Side-chain replacements in a minibinder against a bacterial TIR domain

The site on this bacterial Toll/interleukin-1 receptor (TIR) domain-containing protein poses a mixed chemical problem. Nonpolar side chains from its strands, loops and a helix lie among polar groups and exposed backbone, so a binder must cover greasy surface without stranding hydrogen-bonding partners. All structures and outcomes here are computational predictions, not measurements.

Target sequence: MTYAAFISHATEDKDDLVRPLADILQRLGHTIWYDEFQLRVGDSLRRSIDKGLASSQFGIVVLSPSFFAKQWPQYELDGLVAKEIAGGKVILPLWHKISKDEVLAYSPTLADKVALNTASYSIDELGAALSNVLKGT

Starting binder, 76 residues: SYAAVFAELSGREQRIFDRLRDGVASGDYPDLERIARRDAYLVAQFFVVVRLHIAAGSAFGRRAQRAWRRIRRAAR

Predicted starting complex, target first:
Amino acid sequence: MTYAAFISHATEDKDDLVRPLADILQRLGHTIWYDEFQLRVGDSLRRSIDKGLASSQFGIVVLSPSFFAKQWPQYELDGLVAKEIAGGKVILPLWHKISKDEVLAYSPTLADKVALNTASYSIDELGAALSNVLKGT
Amino acid sequence: SYAAVFAELSGREQRIFDRLRDGVASGDYPDLERIARRDAYLVAQFFVVVRLHIAAGSAFGRRAQRAWRRIRRAAR
């Protein structure tokens, strides 16, 4: 069993968030996969998430304007915050460059769930908090 | 702040956060593990929020870190 996490993201969010966040987590001793988890129009979000969880205990999913521009079916969005996934695995949504009103317009289910927002914390703060949760595995 | 995050939760989520806080403070690991089996997402988010808003070196912060490690060990 591996304890590496993956970061599912729209390609547009790679340079300003995902690469710096992954670098911090890697410096803290975590194996982070993100290049294989760039989302494009026409991808299956469910299949991408299932692939990441097959080799990881945690998945980070970046919810941004670019993410929602890929136009996911509602049932795939609702699955991102499932209460229970087999094996104690958890998906951790991360709001990036998006307000609650904007998330609500895409998915009331996601908007109602507690999640981190990159507007509220520095990348260093986010890295430390996520690292603490990842270490528990 | 923790209070600001808590205020935005639903009534159900607030009750669970209160149970988690109380379980951390008292060291009631069986109860914490039970909650985690029913809602691993919300439990993980509780500990993320605690790490962001409660000093890791405080008495509660240290207890929270121990509780999280215990919960994850039990989940394996």
């Amino acid at each position: 069993m591996t304890y590496a996490a993956f970061i599912s993201h729209a390609t547009e969010d790679k340079d300003d968030l995902v690469r710096p966040l992954a670098d911090i987590l890697q410096r803290l001793g975590h194996t982070i996969w993100y290049d294989e988890f760039q989302l494009r129009v026409g991808d299956s979000l469910r299949r991408s998430i299932d692939k990441g969880l097959a080799s990881s205990q945690f998945g980070i999913v970046v919810l941004s304007p670019s993410f929602f521009a890929k136009q996911w079916p509602q049932y795939e969005l609702d699955g991102l915050v499932a209460k229970e996934i087999a094996g104690g695995k958890v998906i951790l949504p991360l709001w990036h460059k998006i307000s609650k009103d904007e998330v609500l317009a895409y998915s009331p289910t996601l908007a109602d769930k507690v999640a981190l927002n990159t507007a509220s914390y520095s990348i260093d703060e986010l890295g430390a908090a996520l690292s603490n949760v990842l270490k528990g595995t | 702040s923790y209070a600001a995050v808590f205020a935005e939760l639903s009534g159900r989520e607030q009750r669970i956060f209160d149970r988690l806080r109380d379980g951390v403070a008292s060291g009631d690991y069986p109860d914490l593990e039970r909650i985690a089996r029913r809602d691993a997402y919300l439990v993980a988010q509780f500990f993320v929020v605690v790490r962001l808003h409660i000093a890791a070196g405080s008495a509660f912060g240290r207890r929270a870190q121990r509780a999280w490690r215990r919960i994850r060990r039990a989940a394996r």

Every replacement is made in the binder. Each mutant is built from and compared with the reference, the best design so far, which is initially the starting binder.

(1) The predicted effect of A44L with V48I on binding is a reduction. Both positions lie in binder helix 4. L44 extends alanine's contact with target V90 to F58, L92 and V133, while I48 keeps target L116 and V133 and adds L92. Despite the added contacts, the larger pair may crowd this nonpolar patch. Neither is kept.

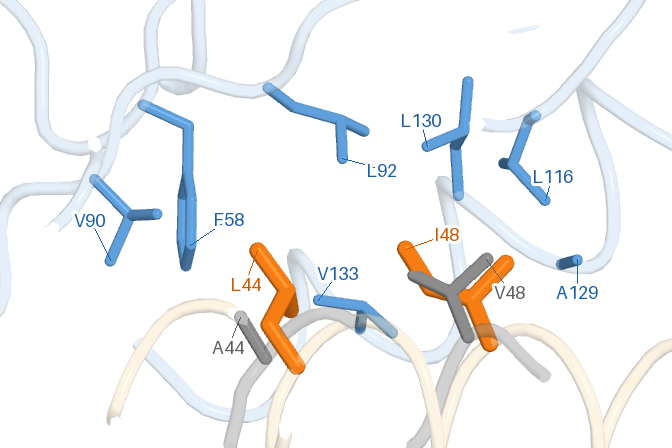
A44L and V48I near target F58, V90, L92, L116 and V133, with old side chains gray, new ones orange and target residues blue. Dashes in these pictures mark polar contacts in a single prediction; the discussion ignores those that don't recur across predictions.

(2) R12E with W68L is predicted to be strongly unfavorable for binding, and the mutant cannot be placed reliably. R12E removes a like-charge pairing with target K83, which should help. However, W68 in helix 5 rests against target V133 and hydrogen-bonds to its backbone, a bond leucine's side chain cannot make. That loss is a plausible but unisolated cause.

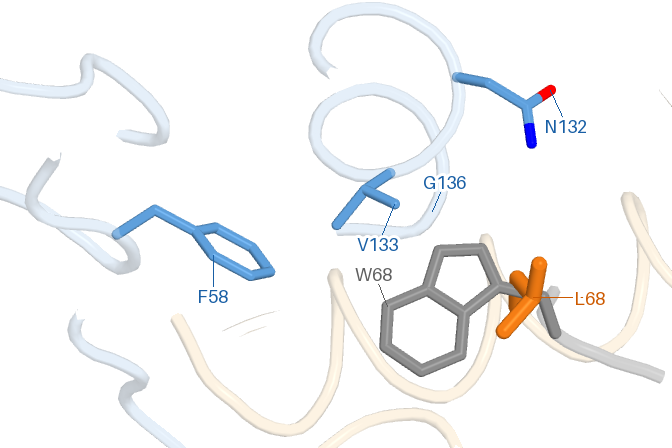
W68L, overlaid on the reference pose, near target F58, N132, V133 and G136.

(3) With L52F, predicted affinity is greatly diminished, and no dependable binding mode emerges. L52 in helix 4 sits among target L116, Y121, E125 and A129. Phenylalanine is also nonpolar, so the likely difficulty is fitting its larger, rigid ring into that space.

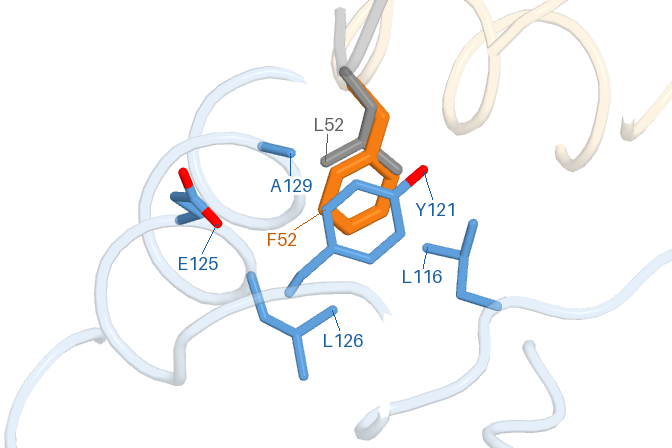
L52F among target L116, Y121, E125, L126 and A129.

(4) The E13R/R72T mutant is predicted to perform far worse than the reference, and its position on the target is uncertain. E13 in helix 2 only grazes target D112 and K113. R72 in helix 5 lies against target F58 and G136 and hydrogen-bonds to the G88 backbone, a reach threonine probably lacks. Either the charge reversal or the shortening could be responsible.

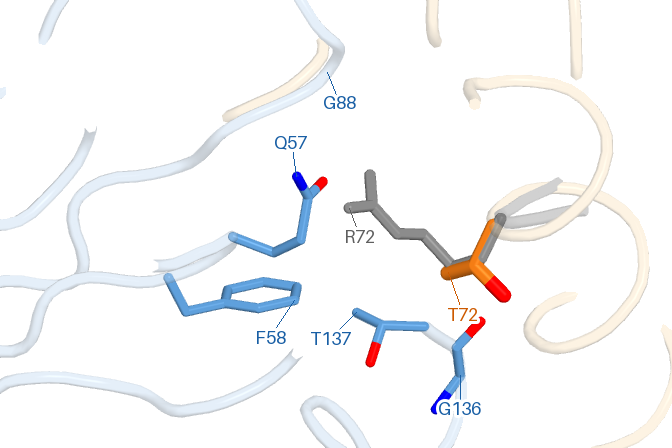
R72T, overlaid on the reference pose, near target F58, G88 and G136.

(5) The computed effect of A40E with W68Y is weaker binding. At the start of helix 4, A40 makes a backbone hydrogen bond with target K83, whereas E40 contacts target G88 and bonds to its backbone. Y68 still touches target V133 but loses tryptophan's hydrogen bond. A new bond from binder R76 to the target T137 backbone apparently does not compensate, and the reference stands.

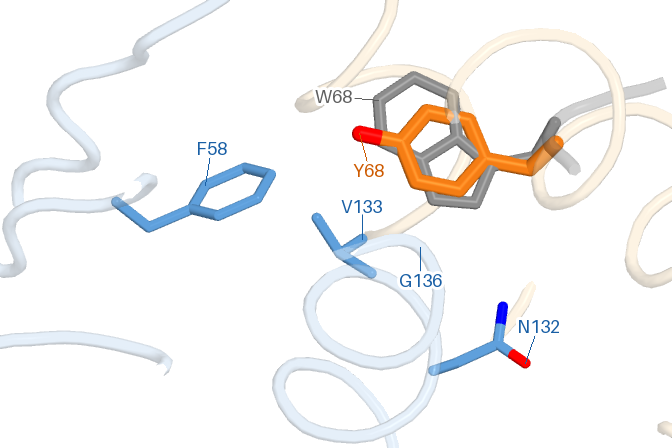
W68Y near target F58, N132, V133 and G136.

(6) E13S is strongly unfavorable for modelled binding and leaves no trustworthy placement. The marginal contacts of E13 with target D112 and K113 do not explain this. Since one replacement here suffices, the loss in mutant 4 cannot simply be assigned to R72T.

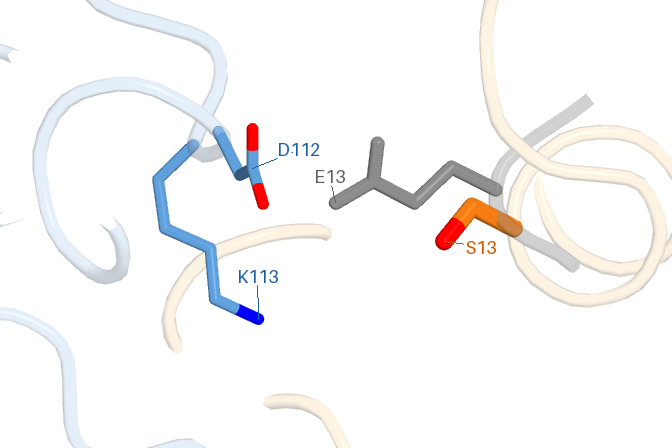
E13S, overlaid on the reference pose, near target D112 and K113.

(7) With D39E and Q45F, predicted affinity improves. The loop residue D39 touches target K83, but E39 has no persistent partner. In helix 4, F45 gives up glutamine's hydrogen bond to the target V114 backbone and spreads across V114, A115 and L116. Binder Y41 gains target V90 and L92, while binder Q65 loses its bond to target N132. Broader nonpolar coverage may explain the gain, although neither replacement is tested alone. Both enter the reference.

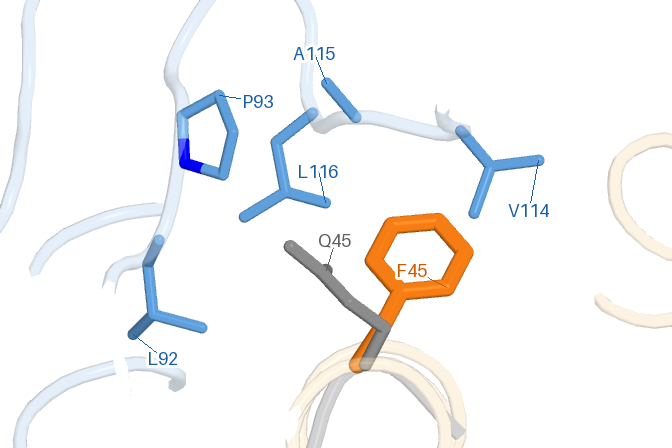
Q45F near target L92, P93, V114, A115 and L116.

(8) The A40V/F45W mutant is expected to perform on a par with the reference. V40 contacts target G88 and V90, where alanine only brushes V90. W45 keeps phenylalanine's partners, adds target L92 and P93, and hydrogen-bonds to the V114 backbone. Binder L52 gains target L116, but binder Y41 loses V90 and L92, so the gains and losses may cancel. A40 and F45 remain.

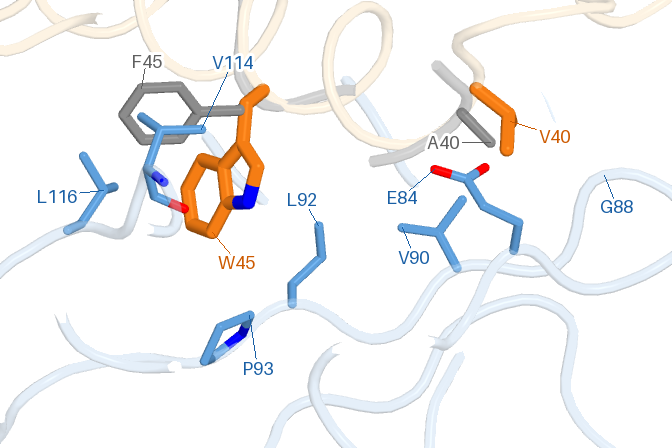
A40V and F45W near target G88, V90, L92, P93, V114 and L116.

(9) The predicted effect of A3E on binding is neutral. Neither side chain at this helix 1 position has lasting contact with the target, which probably explains why the added charge matters little. It is not retained.

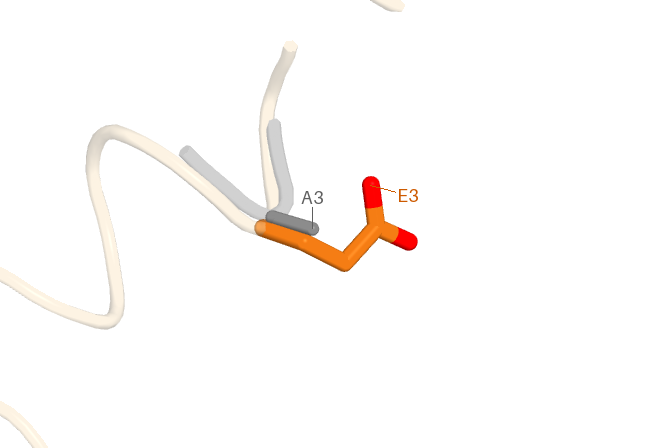
A3E, with no target residue close enough to be drawn.

(10) R34D with L52A is computed to be highly unfavorable for binding, with no reliable arrangement of the complex. R34 in helix 3 has no regular target partner, whereas L52 contacts target Y121, E125 and A129. Alanine would leave much of that space empty, although the charge reversal might also disturb the binder itself.

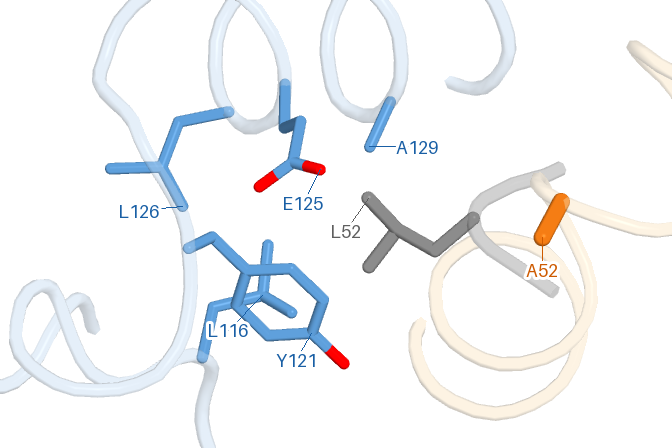
L52A among target L116, Y121, E125, L126 and A129.

(11) With H53L and W68I, predicted affinity falls sharply, and the binding mode is unresolved. H53 in helix 4 both touches and hydrogen-bonds to target Y121. W68 lies against target F58 and V133 and bonds to the V133 backbone. The aliphatic replacements can supply neither ring nor bond, and either loss could matter.

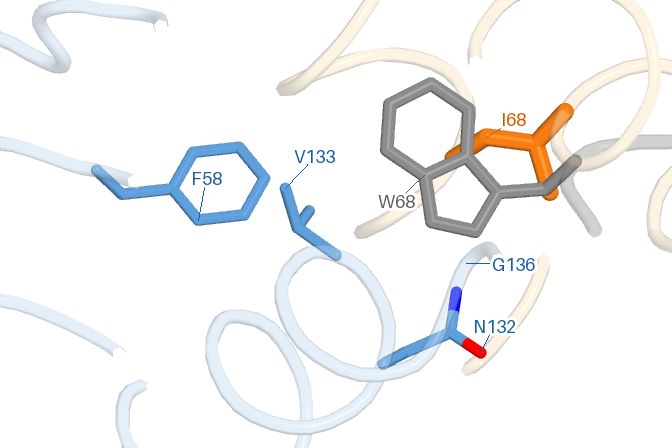
W68I near target F58, N132, V133 and G136.

(12) The Y41I/L42A mutant is modelled as binding far worse than the reference. Y41 in helix 4 spans target V90, I91, L92, P93, K113 and V114 and hydrogen-bonds to the V114 backbone. I41 reaches only target V81 and P93, while position 42 remains marginal, making the tyrosine the likelier loss. Binder L9 and A44 lose target V114 and V90, respectively. Binder E13 gains contact and a hydrogen bond with V114, but binder R12 approaches the like-charged target K113.

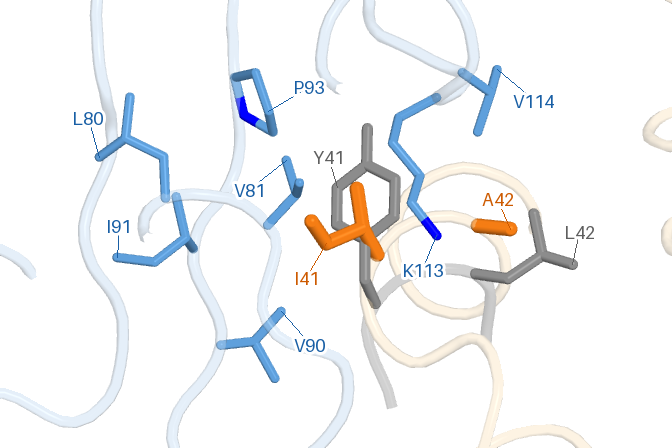
Y41I and L42A near target V81, V90, I91, P93, K113 and V114.

(13) The predicted effect of R51N with R76Q on binding is an improvement. In helix 4, R51 lies along target A128, A129 and N132. The shorter N51 keeps the latter two and hydrogen-bonds to the A129 backbone. At the binder's C-terminus, Q76 loses arginine's faint contact with target T137. The new bond may help, as may the reduced positive charge. Both replacements are carried forward.

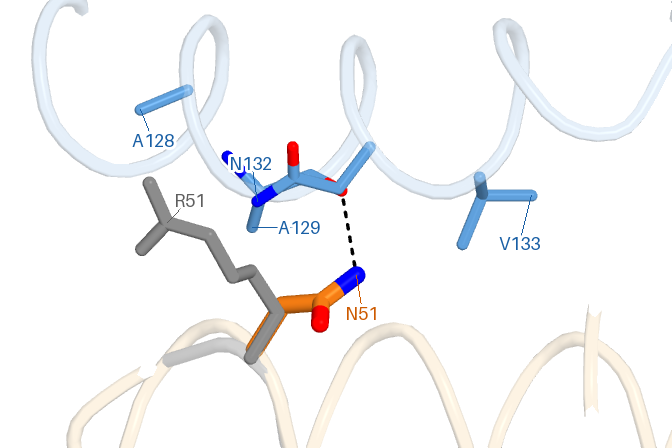
R51N near target A128, A129, N132 and V133.

(14) Y41W with V48N is predicted to be very unfavorable for binding. W41 keeps the bond to the target V114 backbone and gains V81, but loses V90, I91 and L92. N48 retains target L116 but loses L130 and V133, putting an amide against nonpolar surface. Binder L9 and A44 again lose their partners, although binder L52 gains target L116 and binder A75 forms a backbone bond with target G88. Either replacement could spoil the fit.

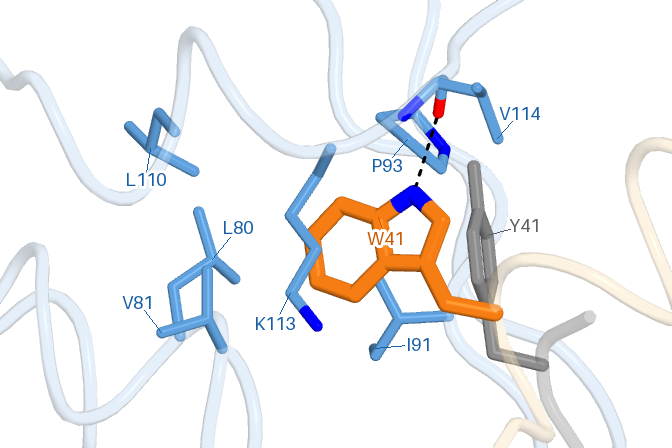
Y41W near target V81, I91, P93, K113 and V114.

(15) With N51F, computed affinity improves. F51 gives up the hydrogen bond to target A129, keeps contact with A129 and N132, and extends to V133. Binder L52 also regains target L116. This single replacement suggests that covering the target helix with a ring is worth more than asparagine's bond. F51 joins the reference.

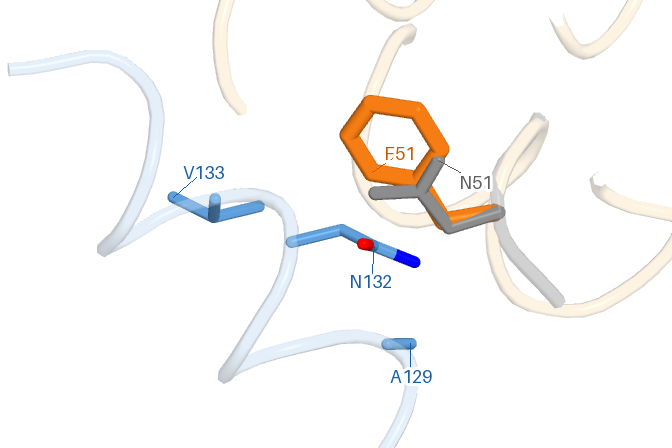
N51F near target A129, N132 and V133.

(16) The Y41M/F51L mutant is predicted to perform far worse than the reference. M41 contacts target V81, I91 and P93 but loses L92, K113, V114 and the backbone bond. L51 no longer reaches target V133. Binder L42 picks up target V114, while binder L9 and A44 lose their partners. That pair of losses accompanies every Y41 replacement, suggesting that tyrosine helps seat the binder, though F51L may share the cost.

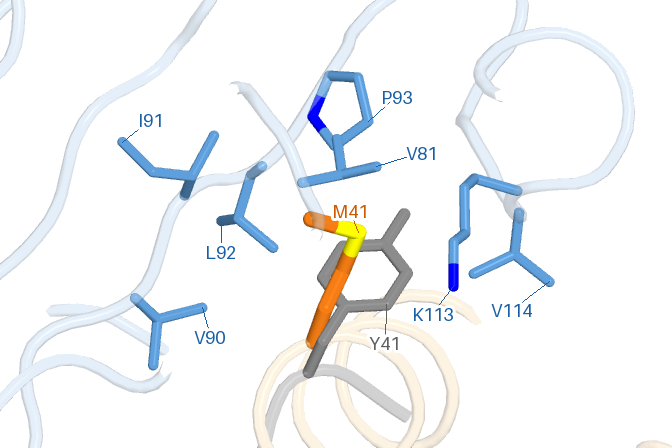
Y41M near target V81, I91, L92, P93, K113 and V114.

(17) The expected effect of L9M with R72E on binding is a reduction. M9 preserves this loop position's contact with target V114. E72 touches target K135 but abandons F58, G136 and the bond to the G88 backbone, which a carboxylate cannot donate. This is the likelier cause, and it is not offset when binder V48 gains target L130 and binder W68 bonds to the target N132 backbone.

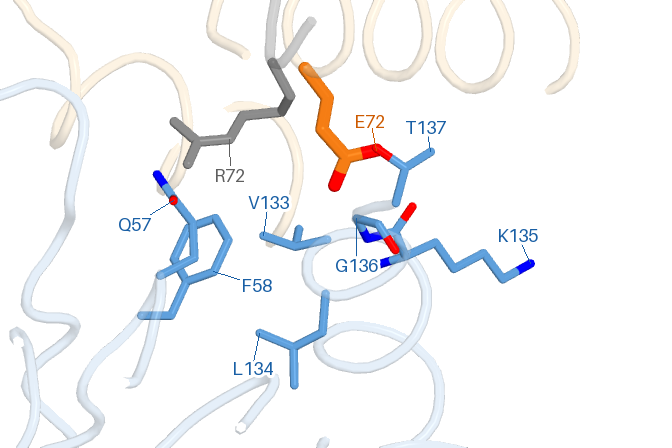
R72E near target F58, K135 and G136.

(18) E13Q with L52V is unfavorable for predicted binding. Position 13 stays at the fringe, skimming target V114 and now D112. The shorter V52 keeps target Y121 and A129 but loses L116 and E125, suggesting an underfilled site. Given the sensitivity to E13S, however, E13Q may also contribute. Neither is kept.

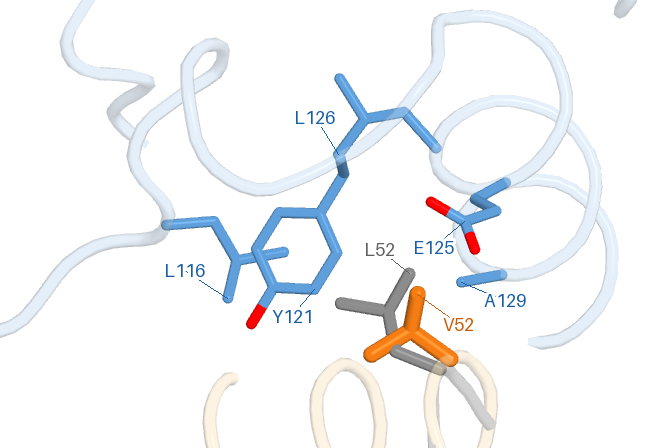
L52V among target L116, Y121, E125, L126 and A129.

The best design is mutant 15, which carries D39E, Q45F, R51F and R76Q relative to the start. It is predicted to bind far better than the starting binder, and its interface is modelled with confidence.

Final sequence: SYAAVFAELSGREQRIFDRLRDGVASGDYPDLERIARREAYLVAFFFVVVFLHIAAGSAFGRRAQRAWRRIRRAAQ

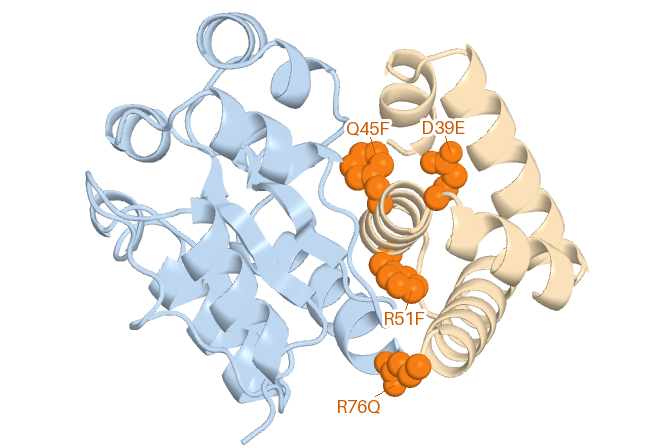
The final complex, with the target pale blue, the binder pale orange and side chains that differ from the start as orange spheres.

The predictions favor a largely nonpolar face on binder helix 4, secured by well-placed hydrogen bonds. They favor tyrosine at binder position 41, covering target I91 to P93 and bonding to the V114 backbone, and aromatic rings at 45, over target V114 to L116, and at 51, over target A129, N132 and V133. Between these, the compact binder residues A44 and V48 appear to suit target V90, L116 and V133, while position 52 prefers leucine to the larger and smaller residues tried.

Around this face, the predictions favor keeping binder L9 against target V114, H53 bonded to target Y121, and W68 and R72 bonded to the target backbone at V133 and G88. Much of this evidence comes from paired replacements, so individual contributions remain uncertain. The changes to avoid are enlarging 44 and 48 together, making 48 polar, resizing 52, removing the hydrogen-bonding side chains, and replacing binder E13, whose predicted importance exceeds its visible contacts.